# A helical minibinder on a methionine-rich surface

The starting design is an 89-residue minibinder that lays helices 1 and 3 against a largely hydrophobic face of its target, a protein designated RNA signal recognition particle, or possibly one domain of it.

Target sequence: MKKNKENYVDGFLLVVPKEKVEEYKKMAEGAKKLWLQHGALDYKECIGEDLNPKPPEGAPEIPLPRSFIEAAGAKPDETVWFSFIVFESRKHRDQVNAKVMVDMEKEMKDFKDKSMPLDIGRVFYGGFKVEVGG

Starting design: NEELKKFVDLVIKRAEKKLKEKAKEGGNEEKAKELLKLFKDKLKKMLEKNYPISSISMFAMFFFLMLYFYDPSDDKNYKKIKDFIERFP

Modelled complex:
Amino acid sequence: MKKNKENYVDGFLLVVPKEKVEEYKKMAEGAKKLWLQHGALDYKECIGEDLNPKPPEGAPEIPLPRSFIEAAGAKPDETVWFSFIVFESRKHRDQVNAKVMVDMEKEMKDFKDKSMPLDIGRVFYGGFKVEVGG
Amino acid sequence: NEELKKFVDLVIKRAEKKLKEKAKEGGNEEKAKELLKLFKDKLKKMLEKNYPISSISMFAMFFFLMLYFYDPSDDKNYKKIKDFIERFP
């Protein structure tokens, strides 16, 4: 059985100040638990590492791809994150996200005295239908 | 539709409860009332325009994330939440 072509992904591009990475990871662990408990197929929080790749020596002179650093508007003291959540379908995604919204307070009560590790106004977010998968 | 209205009513009740808690902790009831009004008005507009539950869920999740970290004594915090509500398409 091949993967269901109706699989669906929520994607996020965001920045986290370097000094808040550990706080963000703790919050992300709670978010991961919440989404997986409600049926998400996968949850990944990926910190940017190799965001300025250089072409191999001797490569043709062609325009380089634009960087995720530029896209996110990240400053030198910020990290870039590419995060995603995988669902069975668009319908499944909508159902899980609604349930997560209802239950998210349970996972957030432990962060009462902490500052927000990210700026929501700088987050890119959207849903993507998987058109080619493996 | 009726399920979406129930969802929005739940979201509004939780926002009201959390903002009242934050106002008591920080002592700024005026700003909490303003944020609640802005949030409720935006949700009602989204319902009137037949936004799908996915958009309303996303709006609510980001709002609650910001609200959970909301510090009533910090004007930058207030302005960021207000701007988010007003700019959300």
């Amino acid at each position: 059985m091949k993967k269901n072509k109706e699989n669906y992904v929520d994607g996020f591009l965001l920045v986290v100040p370097k000094e808040k990475v550990e706080e963000y990871k703790k919050m992300a662990e709670g978010a991961k638990k919440l989404w997986l408990q409600h049926g998400a197929l996968d949850y990944k929080e990926c910190i940017g590492e190799d965001l300025n790749p250089k072409p191999p020596e001797g490569a043709p002179e062609i325009p380089l791809p634009r960087s995720f650093i530029e896209a996110a508007g990240a400053k030198p003291d910020e990290t870039v994150w590419f995060s995603f959540i995988v669902f069975e379908s668009r319908k499944h995604r909508d159902q899980v996200n609604a349930k997560v919204m209802v239950d998210m307070e349970k996972e957030m009560k432990d962060f009462k005295d902490k500052s927000m590790p990210l700026d929501i106004g700088r987050v890119f977010y959207g849903g993507f239908k998987v058109e080619v998968g493996g | 539709n009726e399920e979406l209205k129930k969802f929005v009513d739940l979201v509004i009740k939780r926002a009201e409860k959390k903002l009242k808690e934050k106002a008591k902790e920080g002592g700024n009831e005026e700003k909490a009332k303003e944020l609640l009004k802005l949030f409720k008005d935006k949700l009602k507009k989204m319902l009137e325009k037949n936004y799908p539950i996915s958009s309303i869920s996303m709006f609510a999740m980001f709002f609650f994330l910001m609200l959970y970290f909301y510090d009533p004594s910090d004007d930058k915090n207030y302005k960021k939440i207000k701007d988010f509500i007003e700019r959300f398409p």

Binder helix 3 runs from target R90 and D94, past M101 and M104, to the loop bearing F111, M116 and I120. Helix 1 flanks it along target V102 and E105, while helix 4 reaches D119 and I120. All structures and effects described here are a model's predictions, plausible but untested by experiment.

Each mutant is compared with the parent sequence, meaning the best design so far. Replacements are always in the binder.

## The first turns of helix 3

The first replacement is I to V at position 53, where the isoleucine only grazes target A98. The binder is predicted to bind about as before, and I53 stays. V53 rests against target D94, suggesting that a smaller branched side chain also fits here.

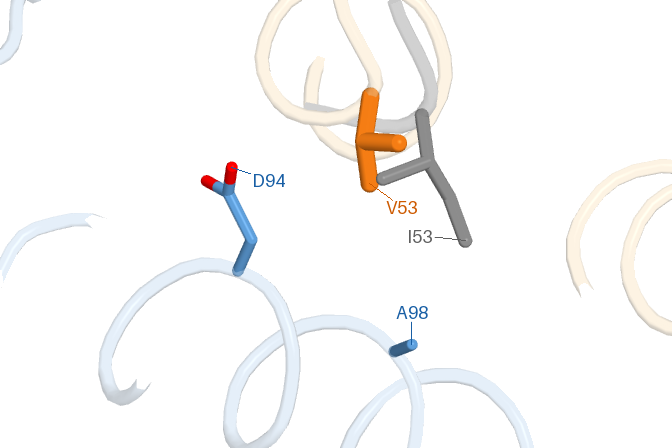
I to V at position 53 beside target D94 and A98, with the old side chain gray, the new one orange and target residues blue. Here and below, any dashes link polar atoms that lie close in one sampled model; the text follows the consensus of the predictions, so the two can differ.

Binder F62 lies against target I120 and Y125, while binder P89 has no lasting contact. When F to L at position 62 and P to Q at position 89 are introduced, predicted binding improves, and both enter the parent sequence. L62 keeps only target I120, and Q89 stays free. The ring appears dispensable, though neither replacement can be credited alone.

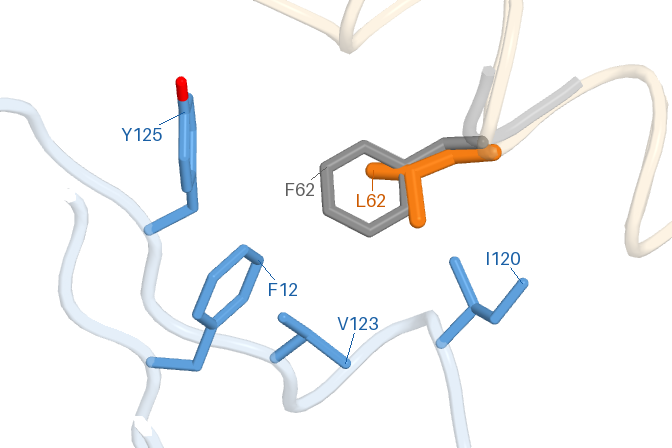
F to L at position 62, with target F12, I120, V123 and Y125.

## Along the target helix and into its loop

R to V at position 14 comes with F to V at position 64. R14 bonds to the backbone of target V102 and pairs with E105; F64 covers target M101 and M104. This mutant is modelled to engage the target far less strongly than the parent sequence. No reliable bound arrangement emerges, perhaps because valines supply neither arginine's polar bonds nor the ring's broad surface.

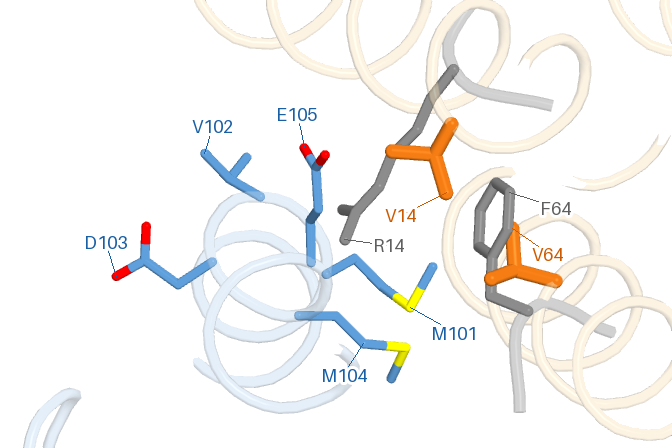
R to V at position 14 and F to V at position 64, with target M101 through E105.

The next mutant combines L to D at position 10, which touches target V102, with F to Y at position 64, over target M101 and M104. The computed result is a loss relative to the parent sequence. Y64 keeps its packing and adds a hydrogen bond to target E105, but D10 makes no stable contact. Either the new charge or the cost of stripping water from the hydroxyl could be responsible.

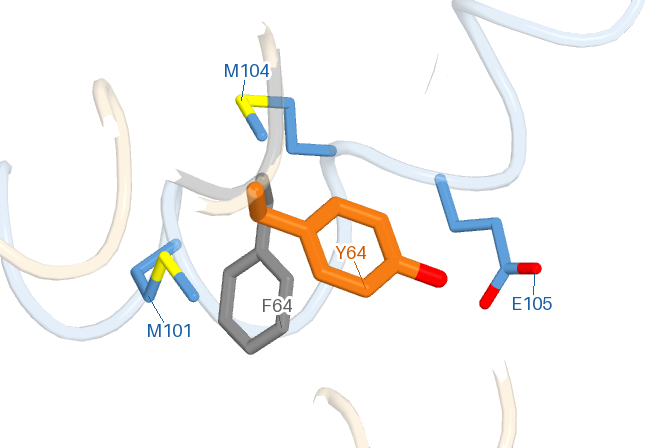
F to Y at position 64, with target M101, M104 and E105.

M to I at position 61 is paired with Y to F at position 68. M61 sits among target W35, V100, M101 and M104; Y68 meets target F111 and bonds to the backbone of M108 and K109. The predicted interaction benefits, and both are carried forward. I61 keeps the same neighbours, while F68 lies on target M108, F111 and K112. The hydroxyl's bonds seem unnecessary, and the less flexible isoleucine may help, but the two effects are not separated.

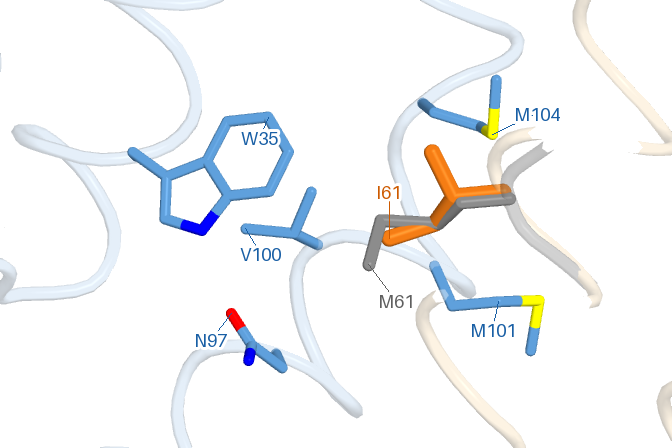
M to I at position 61, with target W35, V100, M101 and M104.

F to L at position 69 alters a residue surrounded by target M27, M108, F111, K114, S115 and M116. The binder is now expected to bind far less readily. Of those partners, L69 retains only F111 and M116, and the neighbouring binder F68 shifts off the loop. Leucine probably cannot fill the pocket as the ring does.

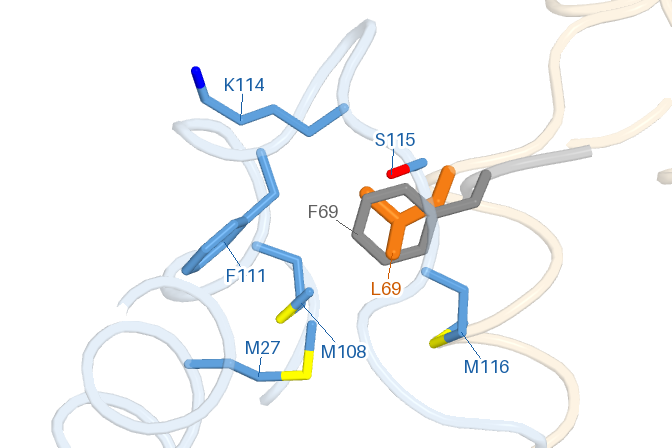
F to L at position 69, with target M27, M108, F111 and M116.

Binder F7 rests on target A98 and M101. With F to V at position 7, predicted binding holds roughly steady, and the parent sequence is unchanged. V7 just brushes the target, but binder L10 and V11 settle against target V102, which may compensate.

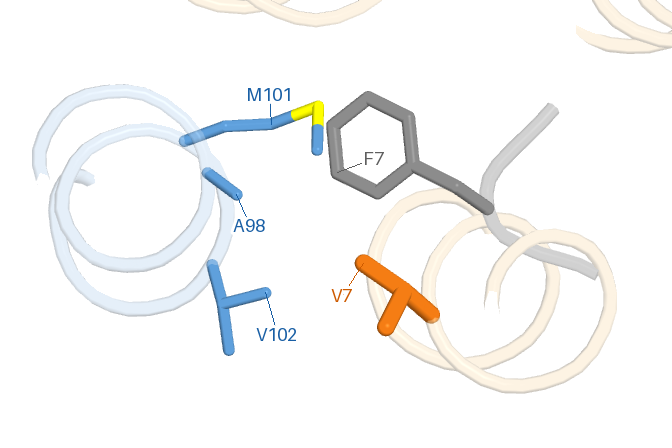
F to V at position 7, with target A98, M101 and V102.

## The ends of helix 3 and the flanking helix 1

P to K at position 52 accompanies M to L at position 58. P52 skims target R90, and M58 lies on target strand residues F12 and Y125. The mutant is predicted to engage much less strongly than the parent sequence, and cannot be placed with confidence. Lysine may be repelled by target R90, or branched leucine may fit poorly where methionine reaches the strands.

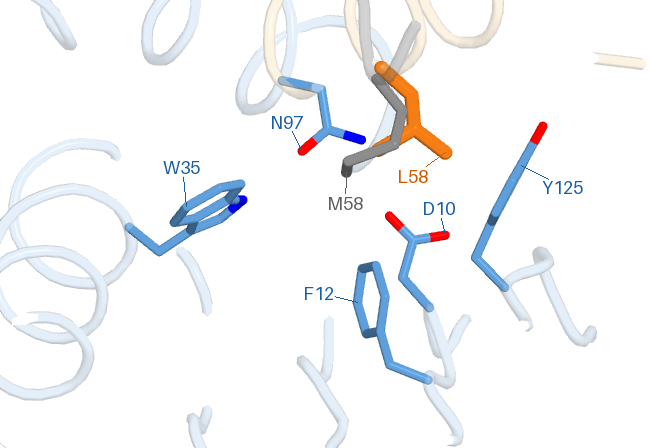
M to L at position 58, with target F12, W35, N97 and Y125.

Another mutant joins S to Y at position 57, against target N97, with F to L at position 68, against target M108, F111 and K112. Modelled binding shows a large loss. Y57 lies instead on target D94 and A98, where binder I53 loses its hold, and L68 leaves the loop for target M104 and E105 while keeping M108. Crowding at one end of the helix and poorer coverage at the other are both plausible.

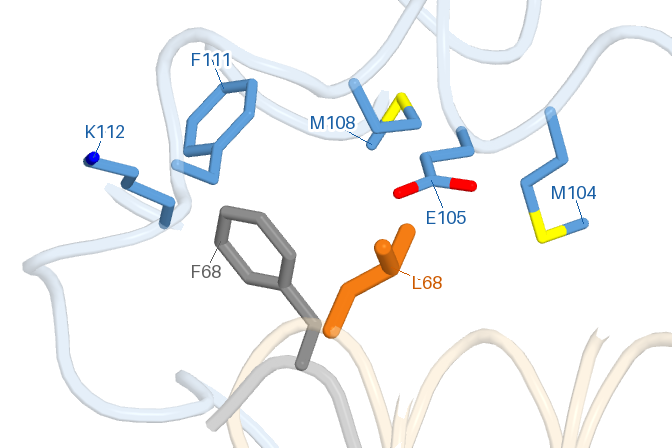
F to L at position 68, with target M104, E105, M108, F111 and K112.

R to K at position 14 changes a side chain that now bonds to the backbone of both target M101 and V102. The predicted interaction suffers greatly. K14 holds only V102. Since the charge is preserved, what likely matters is the ability of arginine's forked guanidinium group to bridge neighbouring carbonyls.

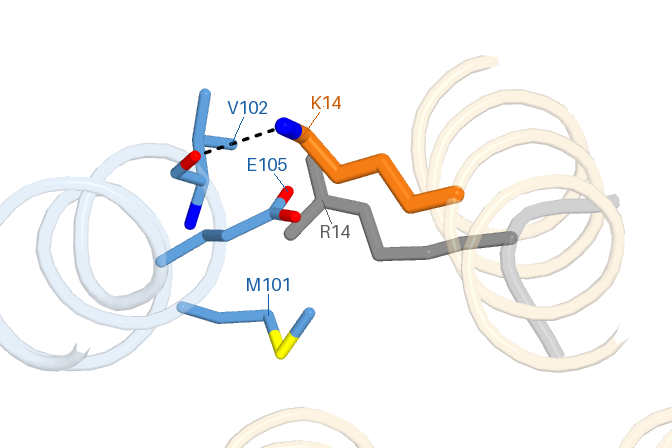
R to K at position 14, with target M101, V102 and E105.

F to I at position 69 returns to the pocket between target M27, M108 and the loop. The binder is predicted to bind less readily. I69 reaches only target S115 and M116, and binder F68 again leaves the loop. As with leucine, hydrophobicity without the ring's size and shape appears insufficient.

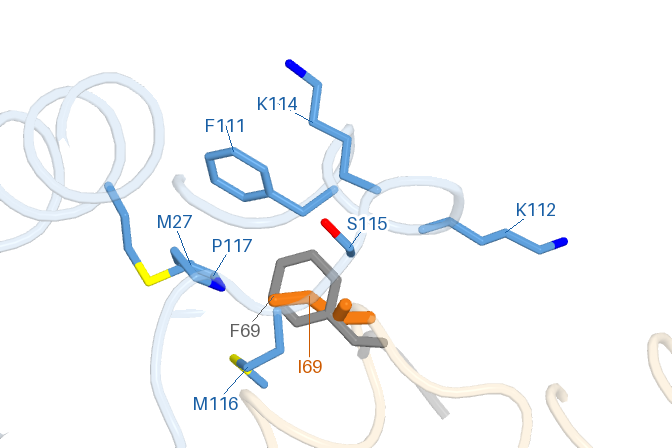
F to I at position 69, with target M27, F111, S115 and M116.

Binder F7 contacts target A98 and M101, and binder L62 contacts target I120. When F to Y at position 7 and L to I at position 62 are introduced, computed binding declines sharply. Both new residues keep those partners, so their own contacts do not explain the result. Binder L65 and F84 lose target I120, however, hinting at disturbed packing nearby.

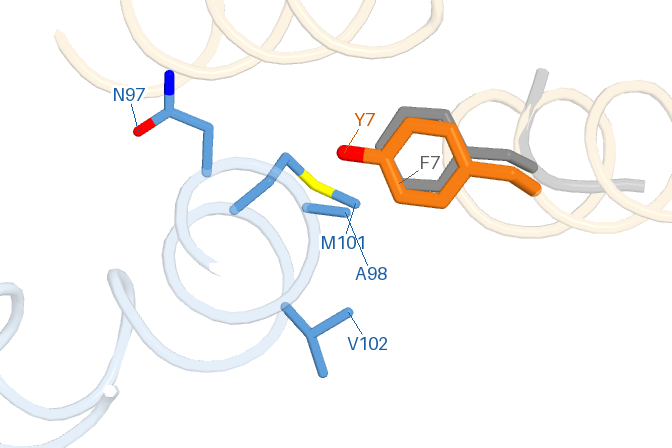
F to Y at position 7, with target N97, A98, M101 and V102.

K to D at position 18 comes with S to G at position 57. K18 forms a salt bridge with target E105, and S57 touches target N97. The mutant is expected to engage far more weakly than the parent sequence. D18 puts a negative charge beside E105, and G57 scarcely reaches target M101. Repulsion, lost packing and glycine's tendency to loosen helices could all contribute.

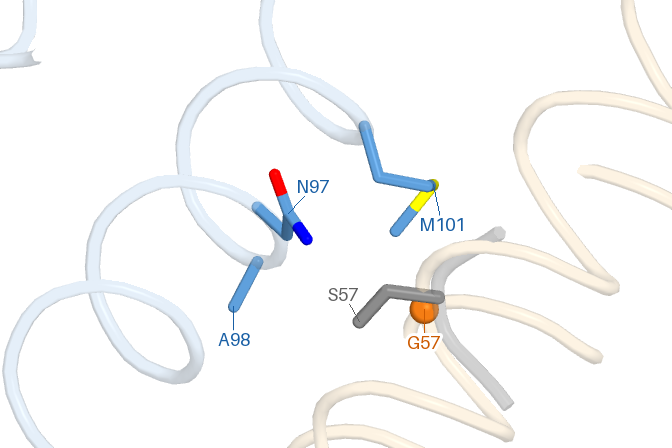
S to G at position 57, with target N97, A98 and M101.

S to V at position 54 is combined with S to M at position 57. S54 hydrogen-bonds to target R93, D94 and N97, the last of which S57 also touches. The predicted result is a large loss, with no dependable placement on the target. Valine lacks the bonding hydroxyl, and methionine may be too long for the space.

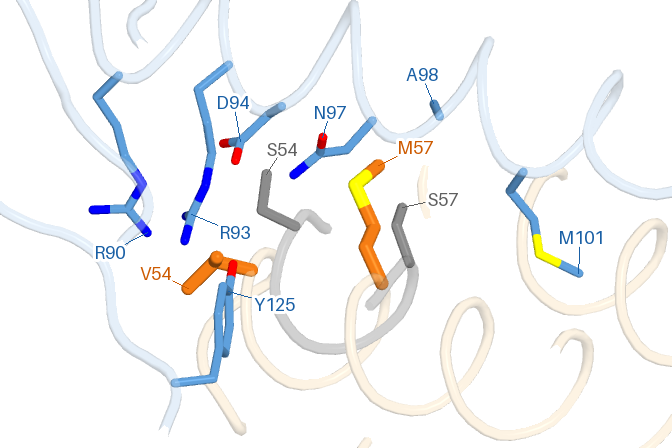
S to V at position 54 and S to M at position 57, with target R93, D94, N97 and M101.

## The patch around target I120

M to K at position 66 changes a residue that leans on target I120. The modelled interaction suffers severely, and no convincing complex results. A likely cause is the cost of burying a charge against a hydrophobic side chain.

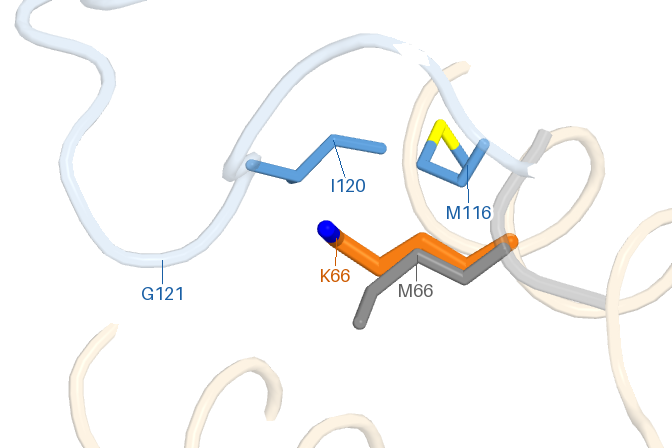
M to K at position 66, laid onto the parent's pose, with target M116, I120 and G121.

F to R at position 84 alters the helix 4 contact with the same target I120. The binder is now predicted to bind much less readily. R84 gives up I120, touching target G121 and pairing with D119 instead. The salt bridge apparently cannot repay the lost hydrophobic packing.

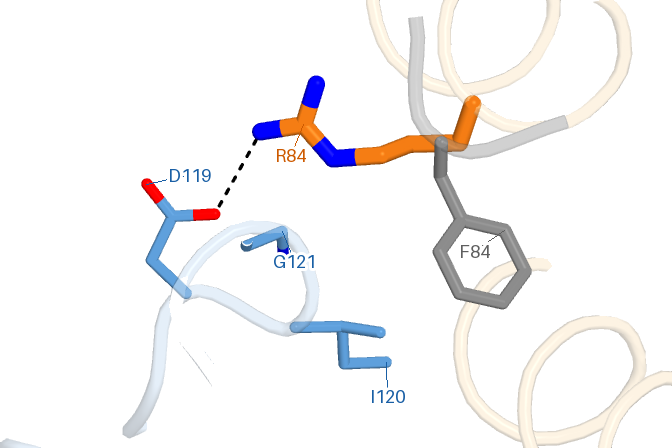
F to R at position 84, with target D119, I120 and G121.

## The approach to helix 3 and the rim

Binder P52 sits in the loop before helix 3, in glancing contact with target R90. When P to S at position 52 is introduced, predicted binding improves greatly, and this mutant becomes the parent sequence. S52 itself only skims target R90, R93 and D94, but binder S54 gains packing against target N97, and binder M58 against target W35. The benefit is probably indirect: serine may free the backbone or cap the helix, letting it seat better.

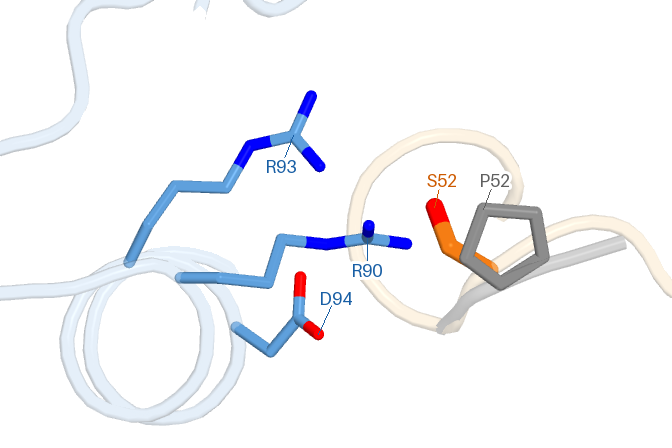
P to S at position 52, with target R90, R93 and D94.

S to F at position 57 changes a residue now nestled against target N97 and M101. The mutant is computed to engage far less strongly than the parent sequence. F57 keeps only N97, and binder I53, S54 and M58 lose packing on target A98, N97 and W35, respectively. The ring may wedge the surfaces apart, consistent with the earlier mutants carrying tyrosine or methionine here.

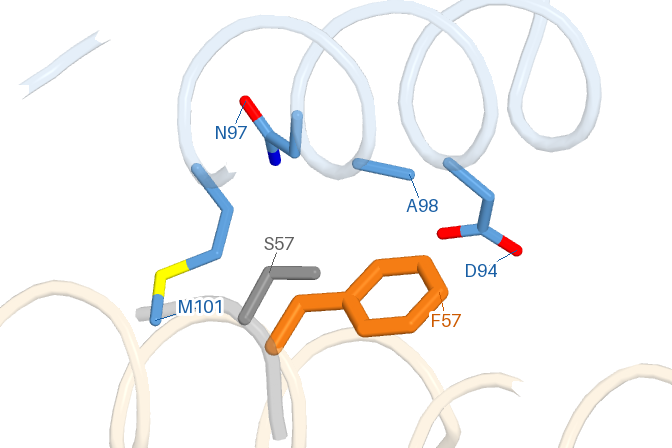
S to F at position 57, with target D94, N97, A98 and M101.

L to K at position 10 is paired with Y to F at position 78. L10 now hardly meets target M101, and Y78 has no persistent contact. The predicted interaction is essentially unaffected, and neither replacement is kept. Neither new residue holds on to the target, which probably explains the tolerance.

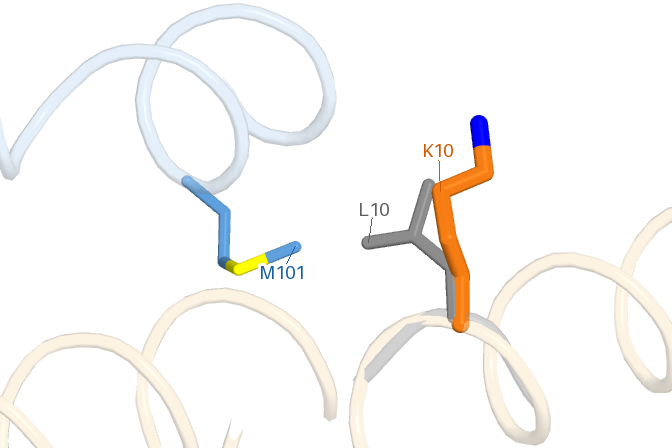
L to K at position 10, with target M101.

## The interface as a whole

The best design is the mutant that introduced S52, which also carries I61, L62, F68 and Q89. It is predicted to bind far better than the starting design, with a confidently modelled interface.

Final design: NEELKKFVDLVIKRAEKKLKEKAKEGGNEEKAKELLKLFKDKLKKMLEKNYSISSISMFAILFFLMLFFYDPSDDKNYKKIKDFIERFQ

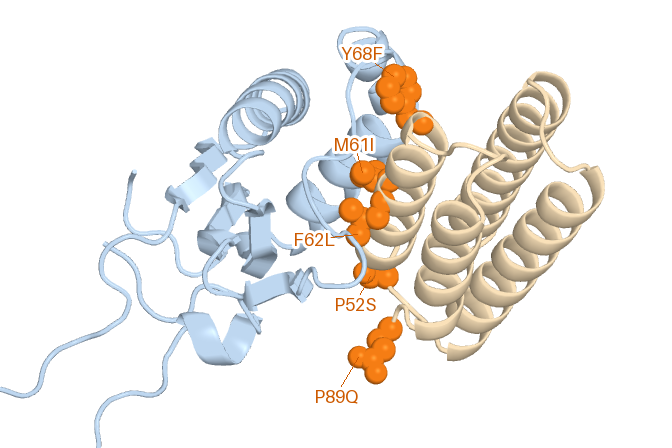
The final complex, with the target pale blue, the binder pale orange and side chains that differ from the start as orange spheres.

The predictions favor a continuous hydrophobic face on binder helix 3. M58 reaches the target's strands, I61 and F64 cover target M101 and M104, and F68 and F69 meet the loop, with the clearest evidence for an aromatic ring at position 69. Binder L62, L65, M66 and F84 surround target I120, and positive charge at position 66 or 84 is strongly disfavored.

Beside this face, the predictions favor arginine at binder position 14, bridging the target backbone, and serine at positions 52 and 57. Binder S54 and K18 supply hydrogen bonds and a salt bridge that seem worth keeping, although each is changed only alongside another residue. Positions 7, 10, 53 and 78 accept some replacements. The changes to avoid are bulk at position 57, an aliphatic side chain at 69, lysine as a stand-in for R14, and any trade of hydrophobic packing on target I120 for charge.